# Designing a small binder for a bacterial NAD(P)H-binding protein

How can a small protein grip both an exposed strand, which calls for backbone hydrogen bonds, and the neighbouring helices, which mix greasy side chains with charged ones? That is the problem posed by this site on a bacterial NAD(P)H-binding protein.

The target sequence: MVARGDPVYGASCVGVGKGSMKWSEEELKALEIGVVGGFARGCQAGGITRFSLLSAVGSTSKSRIRYVRVMGLKEEAVQGIGFQRLAIFRPGIIAGNAHTPRYAAWLGRLIPGRFGTIEQDDIGRAFVAEFISNSAQNGVGYLENGAMRQRSRAFK

The starting binder, a 66-residue miniprotein: MDDDVTIRLLVTPDGRPVVVASNRDGLKRIARTIAAALRRYLGASVRELTRAERRRLGLPLPSDDD

Modelled complex:
């Protein structure tokens, strides 16, 4: 593997794309925290110091909305690993997803910049921008729709 | 968790590896876009991790599928 002091990056784009409302809280936790957390810990144990995590706008472990709460718990679990840099990507409505819950669609109409639709291509390019950007800082950073779109444009 | 979770190695032009986990649900396009952007704009290569690399990183060994 890379032997120098150069950053080695890990990224998780794992998530429930279809019908998260159909999943039990335990099933959501098993994927989002169990599988994703295990991958992140394996990355850390293997020497990866910079990690990017796919989350969602508004994620907090204090939410009454099951999906939002589990995503917040995921963020906390990965933060607890202690990567030198953790970039948490919090998209709104991801274009190409099967169905958007009514509350998310409503929020997207009210605050379309932050909670609105973002293309999967923009998210992917923002991940790449994080991998190679010297402007990426140490510590925990959060990127929402606007920041992801801005970073995606850097590849033009 | 699911048999659809894949882990890939993406190597930047300067040789730095990026390990990406994704699943095949409707979000796998993000991972494909990461690989495509690395290839198109940065000249990076994309390959699967070897068994030795997975072992060194503490990751599951690959199945005989993709």
């Amino acid at each position: 593997m890379v032997a120098r002091g150069d950053p080695v990056y890990g990224a998780s784009c794992v998530g429930v794309g279809k019908g998260s409302m159909k999943w039990s809280e335990e099933e959501l936790k098993a994927l989002e925290i169990g599988v994703v957390g295990g991958f992140a810990r394996g990355c850390q144990a293997g020497g990866i110091t910079r990690f990017s995590l796919l989350s969602a706008v508004g994620s907090t472990s204090k939410s009454r909305i099951r999906y939002v709460r589990v995503m917040g718990l995921k963020e906390e679990a990965v933060q607890g690993i202690g990567f030198q840099r953790l970039a948490i990507f919090r998209p709104g409505i991801i274009a190409g997803n099967a169905h958007t819950p009514r509350y998310a669609a409503w929020l997207g109409r009210l605050i379309p910049g932050r909670f609105g639709t973002i293309e999967q291509d923009d998210i992917g390019r923002a991940f790449v921008a994080e991998f190679i950007s010297n402007s990426a800082q140490n510590g925990v950073g959060y990127l929402e729709n606007g920041a992801m779109r801005q970073r995606s444009r850097a590849f033009k | 968790m699911d048999d659809d979770v894949t882990i890939r190695l993406l190597v930047t032009p300067d040789g730095r590896p990026v390990v990406v986990a994704s699943n095949r649900d409707g979000l796998k396009r993000i991972a494909r876009t990461i690989a495509a952007a690395l290839r198109r704009y940065l000249g990076a290569s994309v390959r699967e991790l070897t068994r030795a690399e997975r072992r060194r990183l503490g990751l599951p060994l690959p199945s005989d599928d993709d």

All structures and binding effects described here are computed predictions, and none has been measured. At the start, the binder's second strand pairs with target Y9, A11 and C13, while its first helix lies along the target helix running from Q120 to I132. Each mutant is made from the running best and compared with it.

## 1. I34M

Binder I34, in the first helix, rests on target G124, F127, V128 and F131. How would I34M change engagement with the target? Predicted engagement stays about the same. Methionine keeps those contacts and reaches target C13, so a flexible hydrophobic chain apparently serves as well as a branched one. Isoleucine stays.

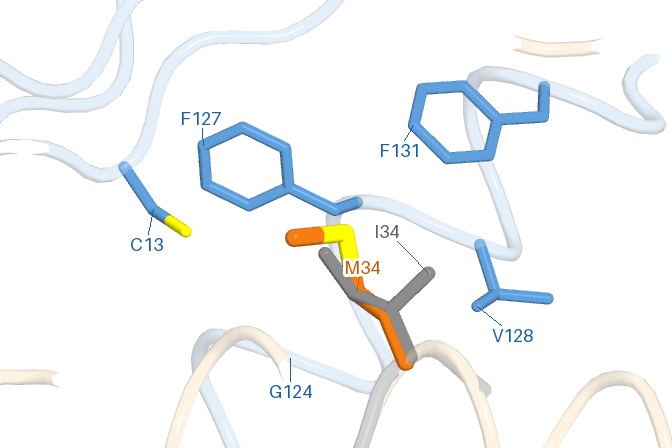
I34M beside target C13, G124, F127, V128 and F131, with the old side chain gray, the new one orange and target residues blue. Dashes in these pictures mark polar contacts in a single prediction; the description keeps to bonds found in a majority of the models.

## 2. T33Y

On the same helix, T33 hydrogen-bonds to target D121 and lies against G124. Is T33Y an upgrade or a downgrade? A predicted downgrade, and we leave it behind. The mutant cannot be placed reliably on the target. Perhaps the helices approach too closely at that glycine to admit a ring.

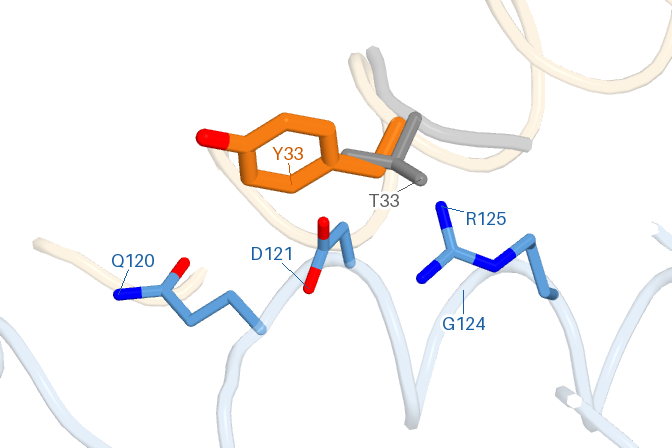
T33Y with target Q120, D121, G124 and R125.

## 3. P17K

P17, in the binder's second strand, only grazes target V8 and Y9. Might P17K be expected to bind more poorly? No, it should bind far better, and it becomes the running best. Lysine lies along target G5, D6 and P7 and forms a backbone hydrogen bond with V8. Proline lacks an amide hydrogen and fits strands badly, so removing it probably lets the pairing extend.

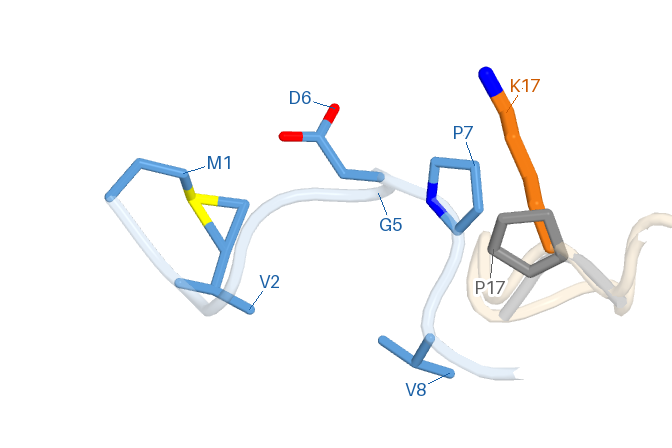
P17K with target G5, D6, P7 and V8.

## 4. A37V

A37, in the first helix, touches target V128. How does A37V change affinity? The prediction is that it rises, so we keep valine. It retains V128 and adds target F155, plausibly filling a hydrophobic gap that alanine is too short to span.

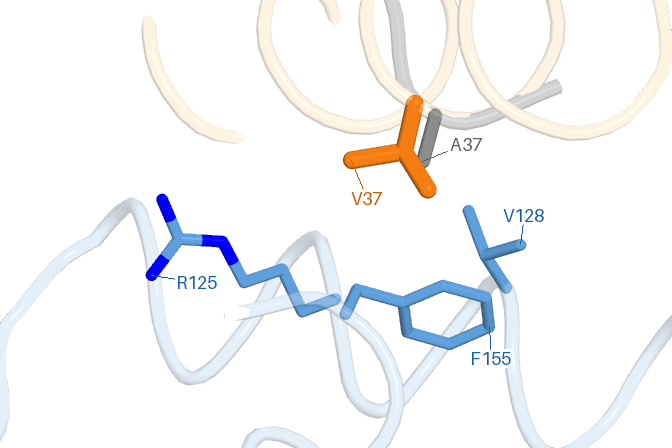
A37V with target R125, V128 and F155.

## 5. Y41L/P60R

Helix residue Y41 leans on target F155 and hydrogen-bonds to its backbone, while loop residue P60 has no lasting contact. What would Y41L/P60R do to engagement? Little, by prediction, and neither is kept. Leucine still meets F155 and arginine brushes target G38. The lost hydrogen bond seems dispensable, unless the replacements offset each other.

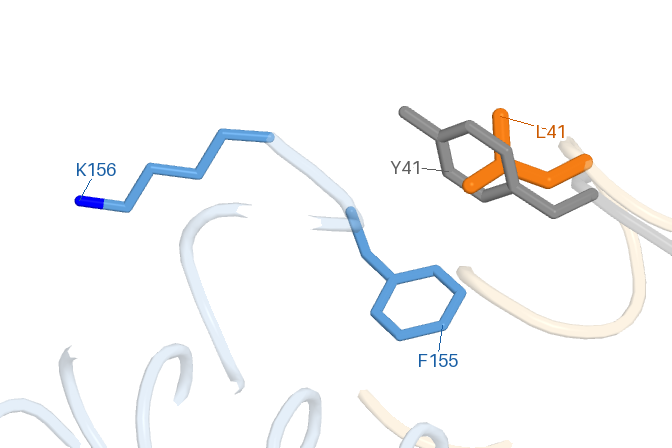
Y41L with target F155 and K156.

## 6. S22D

S22, in the second strand, makes glancing contact with target C13 and V14. Is S22D a step up or down? The model makes it a sideways move, so serine stays. Aspartate is just as loosely engaged, and its charge apparently finds nothing to gain.

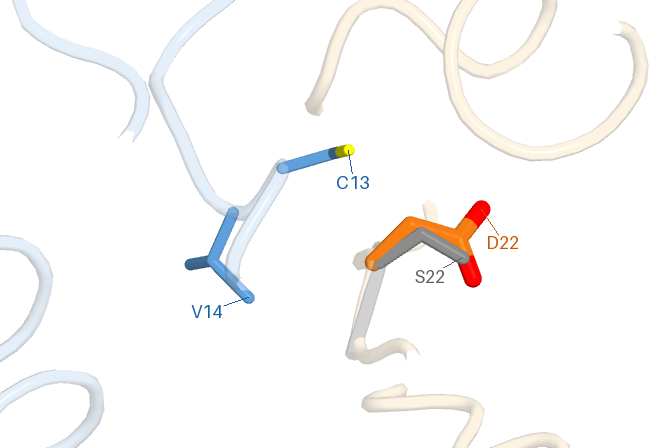
S22D with target C13 and V14.

## 7. I34D/Y41F

Binder I34 sits on target G124, F127 and V128, and Y41 on F155. Should we expect I34D/Y41F to bind more poorly? Yes, far more poorly, and both are dropped. Phenylalanine keeps F155 and adds target R125, but aspartate makes no stable contact. The likely culprit is a charge facing a hydrophobic patch, though this pair alone cannot establish that.

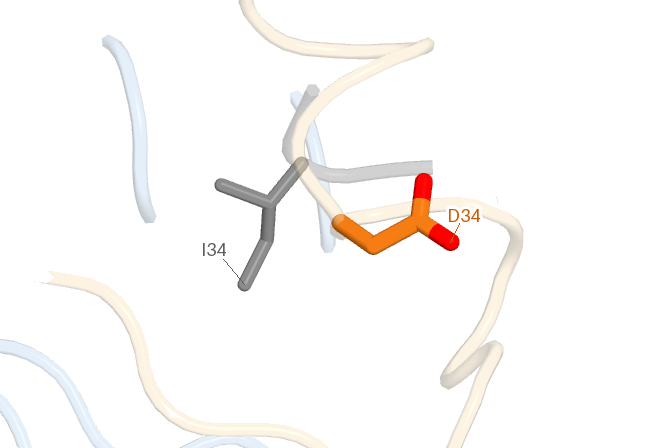
I34D, with the old binder laid onto the new pose and no target residue close enough to draw.

## 8. L38F

L38, in the first helix, contacts target V128. How does L38F affect affinity? It probably leaves it unchanged, and leucine remains. The ring adds target F131, while binder V19 loses target I48. There seems to be room for a larger hydrophobe, but no net reward.

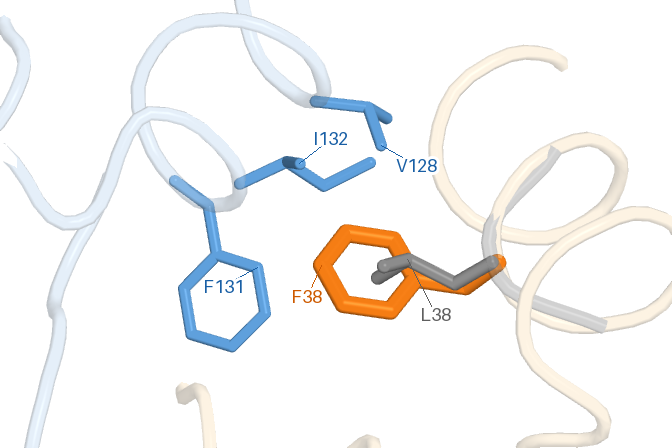
L38F with target V128, F131 and I132.

## 9. N23S

N23, ending the second strand, touches target V14 and hydrogen-bonds to the backbone of target G15. Would N23S alter engagement? Hardly, in the model, so asparagine stays. Serine loses V14 but keeps the hydrogen bond, which may be the more useful interaction.

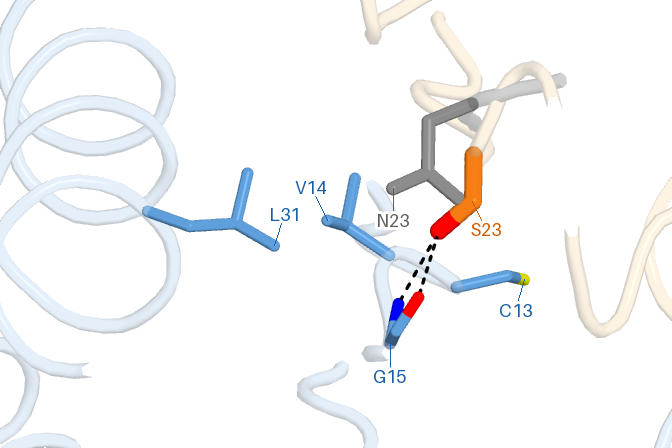
N23S with target C13, V14, G15 and L31.

## 10. K17R/D25T

Binder K17 touches target G5 and P7 and pairs its backbone with V8 and Y9; loop residue D25 skims target G17. Is K17R/D25T an upgrade or a downgrade? Neither is predicted, and the running best stands. Arginine keeps the backbone bonds without the packing, and threonine remains peripheral. This fits the idea that position 17 works mainly through its backbone.

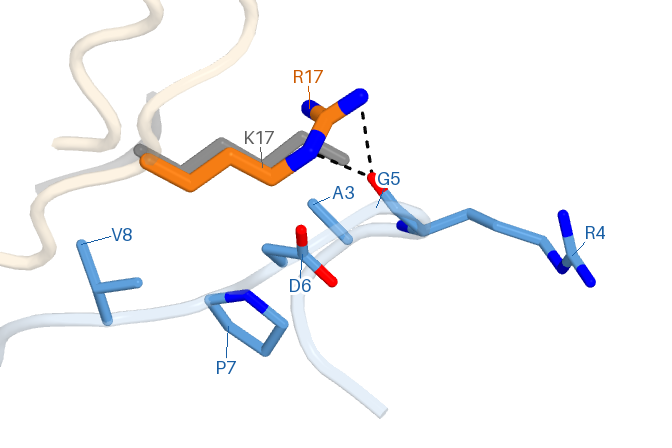
K17R with target G5, D6, P7 and V8.

## 11. A31N/V37L

In the first helix, A31 scarcely reaches target C13, while V37 meets target V128 and F155. Might A31N/V37L bind more poorly? Yes, poorer binding is expected, so neither is kept. Asparagine stays marginal, leucine adds target R125, and binder I30 loses target L54. The larger side chains may nudge the helix, but the contacts do not single out either replacement.

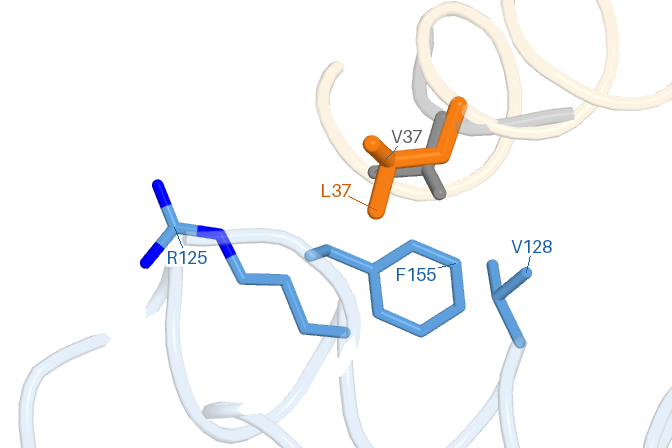
V37L with target R125, V128 and F155.

## 12. Y41F

Binder Y41 both packs against target F155 and hydrogen-bonds to its backbone. How does Y41F alone change affinity? The computed affinity is about the same, and tyrosine stays. The ring still meets F155, so the hydroxyl appears optional. That also points to I34D as the cause of the large loss with I34D/Y41F.

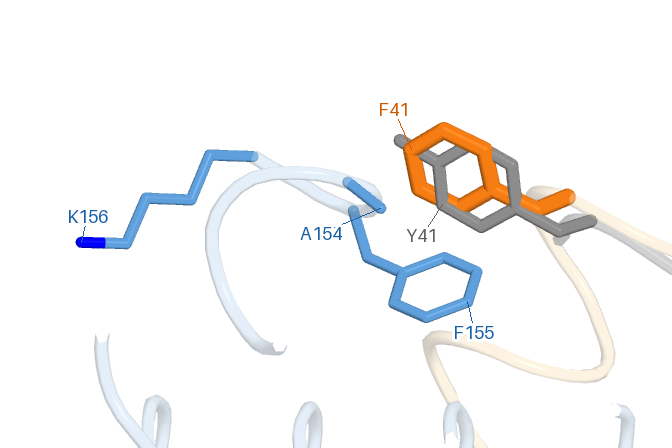
Y41F with target A154, F155 and K156.

## 13. L27R/V37D

L27, in the loop before the first helix, nestles against target L54, I94 and N97; V37 covers target V128 and F155. How would L27R/V37D change engagement? It is predicted to weaken it, and we discard both. Arginine loses N97, while aspartate gains a salt bridge with target R125. Both put charges beside hydrophobic residues, a cost the salt bridge presumably cannot repay.

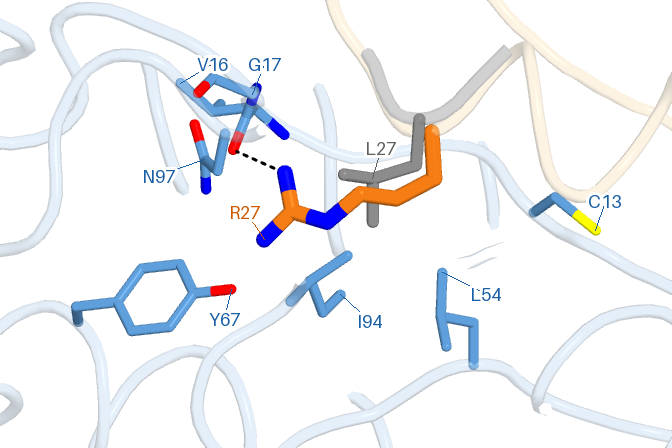
L27R with target L54, I94 and N97.

## 14. L27K/L38I

Binder L27 touches target L54, I94 and N97, and L38 touches V128. Is L27K/L38I a gain or a loss for binding? A large predicted loss, so both leucines stay. Lysine trades N97 for a hydrogen bond to the backbone of target V16, and isoleucine adds target F131. These contacts do not explain the drop. Burying lysine's charge or introducing a beta-branched helix residue could contribute.

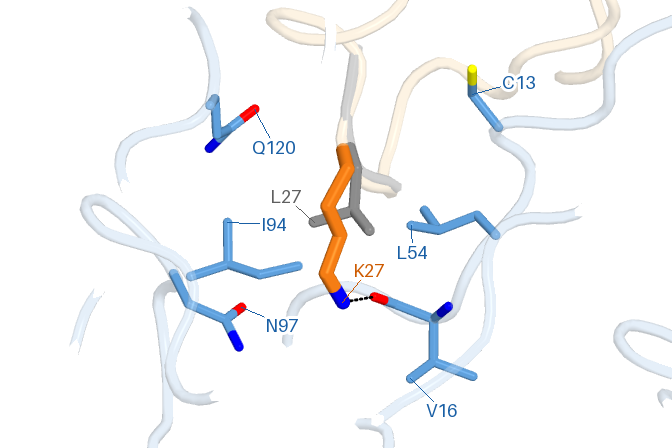
L27K with target V16, L54, I94 and N97.

## 15. R16L/L59M

R16, in the second strand, is on the fringe of target I132, and loop residue L59 lies on target F39, G42 and C43. Would we expect poorer binding from R16L/L59M? No, it should bind better, and both join the running best. Leucine now rests on target P7 and Y9, while methionine keeps the existing contacts. New hydrophobic packing along the strand is a plausible reason, although neither replacement is tested alone.

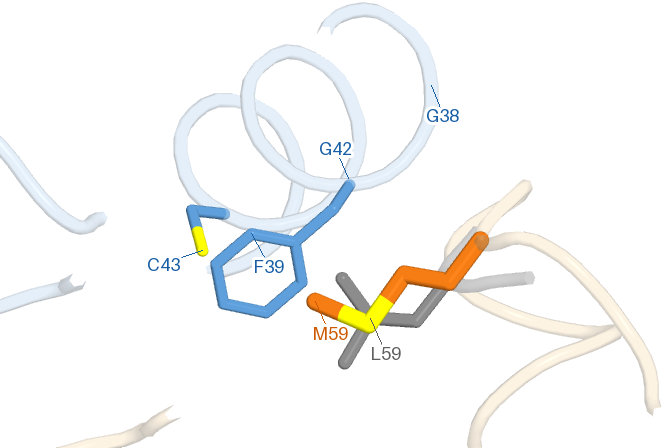
L59M with target G38, F39, G42 and C43.

## 16. G15A/L27E

Binder G15, in the second strand, grazes target P7, and L27 contacts target I94 and N97. What does G15A/L27E do to affinity? Probably nothing much, and neither is adopted. Alanine has no persistent contact; glutamate keeps I94 and hydrogen-bonds to target Q120. Position 27 can thus carry a charge, perhaps when it finds a suitable polar partner.

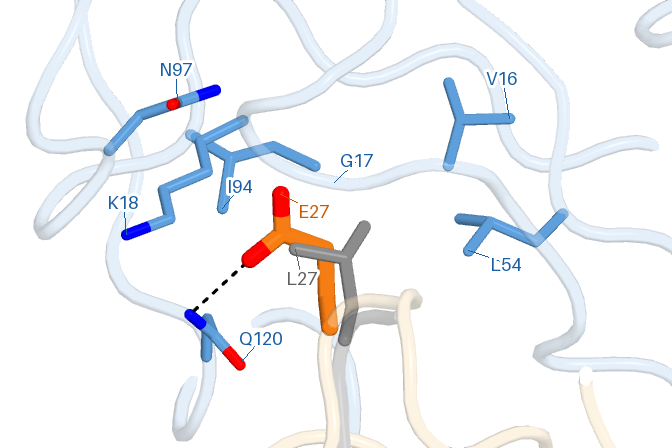
L27E with target L54, I94, N97 and Q120.

## 17. Y41M/L57R

Binder Y41 lies on target F155 and now hydrogen-bonds to the backbone of K156. L57, in the second helix, brushes target G42, A45 and G46. How would Y41M/L57R change engagement? It strengthens predicted engagement, and both are carried forward. Methionine keeps F155 and arginine only skims G42. Elsewhere, binder I30 gains target F127, I34 gains F131, and R40 bonds to the F155 backbone. The first helix may sit better, though the credit cannot be divided.

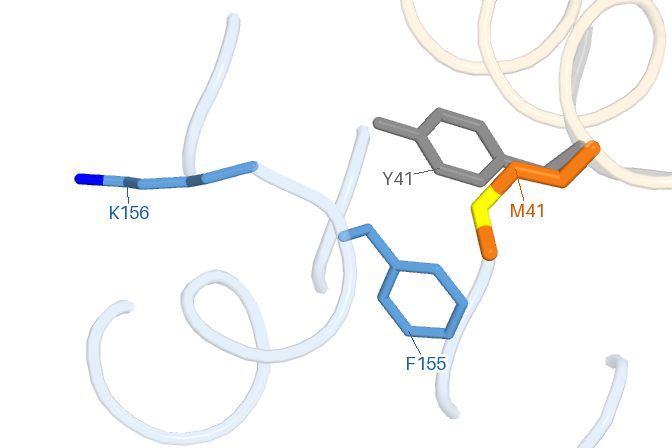
Y41M with target F155 and K156.

## 18. R29Q

R29, early in the first helix, contacts target Q120 and forms a salt bridge with D121. Is R29Q an upgrade or a downgrade? A computed downgrade, so arginine stays. Glutamine keeps Q120 and hydrogen-bonds to D121, but a neutral amide apparently cannot match the charge pair.

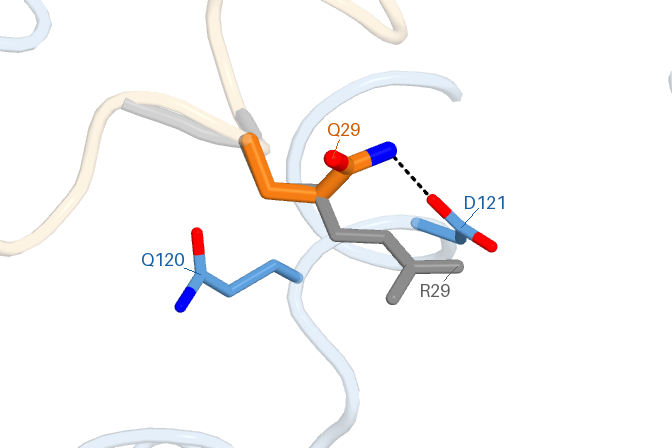
R29Q with target Q120 and D121.

## 19. D14A/L38K

Binder loop residue D14 has no regular partner, while L38 rests on target V128. Might D14A/L38K bind more poorly? Yes, much poorer binding is expected, and both are rejected. Neither new residue holds a contact. Lysine is the likelier cause, since it gives up hydrophobic packing, but it is not tested separately.

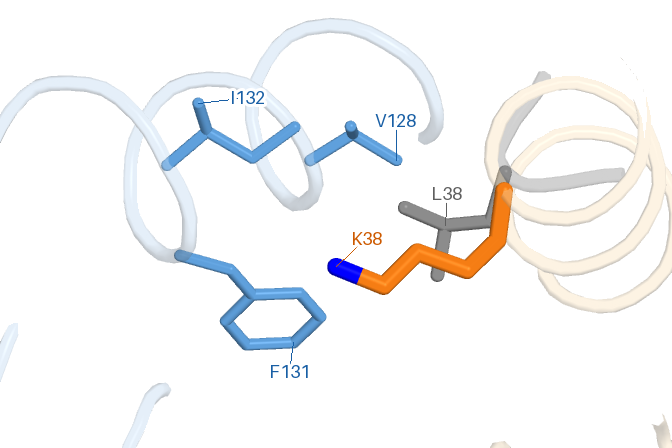
L38K with target V128, F131 and I132.

## What does this target want?

The best design carries R16L, P17K, A37V, Y41M, L57R and L59M, and is predicted to bind far better than the start, with a confidently modelled interface.

Its sequence: MDDDVTIRLLVTPDGLKVVVASNRDGLKRIARTIAAVLRRMLGASVRELTRAERRRRGMPLPSDDD

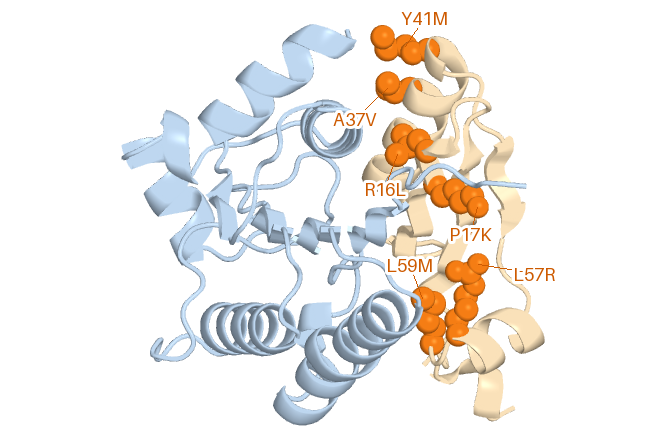
The final complex, with the target pale blue, the binder pale orange and side chains that differ from the start as orange spheres.

The predictions favor an unbroken strand, with binder positions 17, 19 and 21 pairing with target Y9, A11 and C13. Position 17 takes lysine or arginine and does much worse with proline. Hydrophobic L16 and V18 cover target Y9, while I7, V19, A21 and M59 gather on target F39, though most of these are never varied.

Along the first helix, the predictions favor a hydrophobic face: I30, isoleucine or methionine at 34, valine at 37, and leucine or phenylalanine at 38, against target F127, V128, F131 and F155. Position 41 needs no hydroxyl, and the best design has methionine there. At the polar end, they favor arginine at 29 and a small hydrogen-bonding threonine at 33, both facing target D121.

What should be avoided? The predictions argue against a bulky ring at 33, losing the positive charge at 29, and adding a charge at 34. Charges at 37 or 38 and positive residues at 27 are also suspect, although that evidence comes only from paired replacements.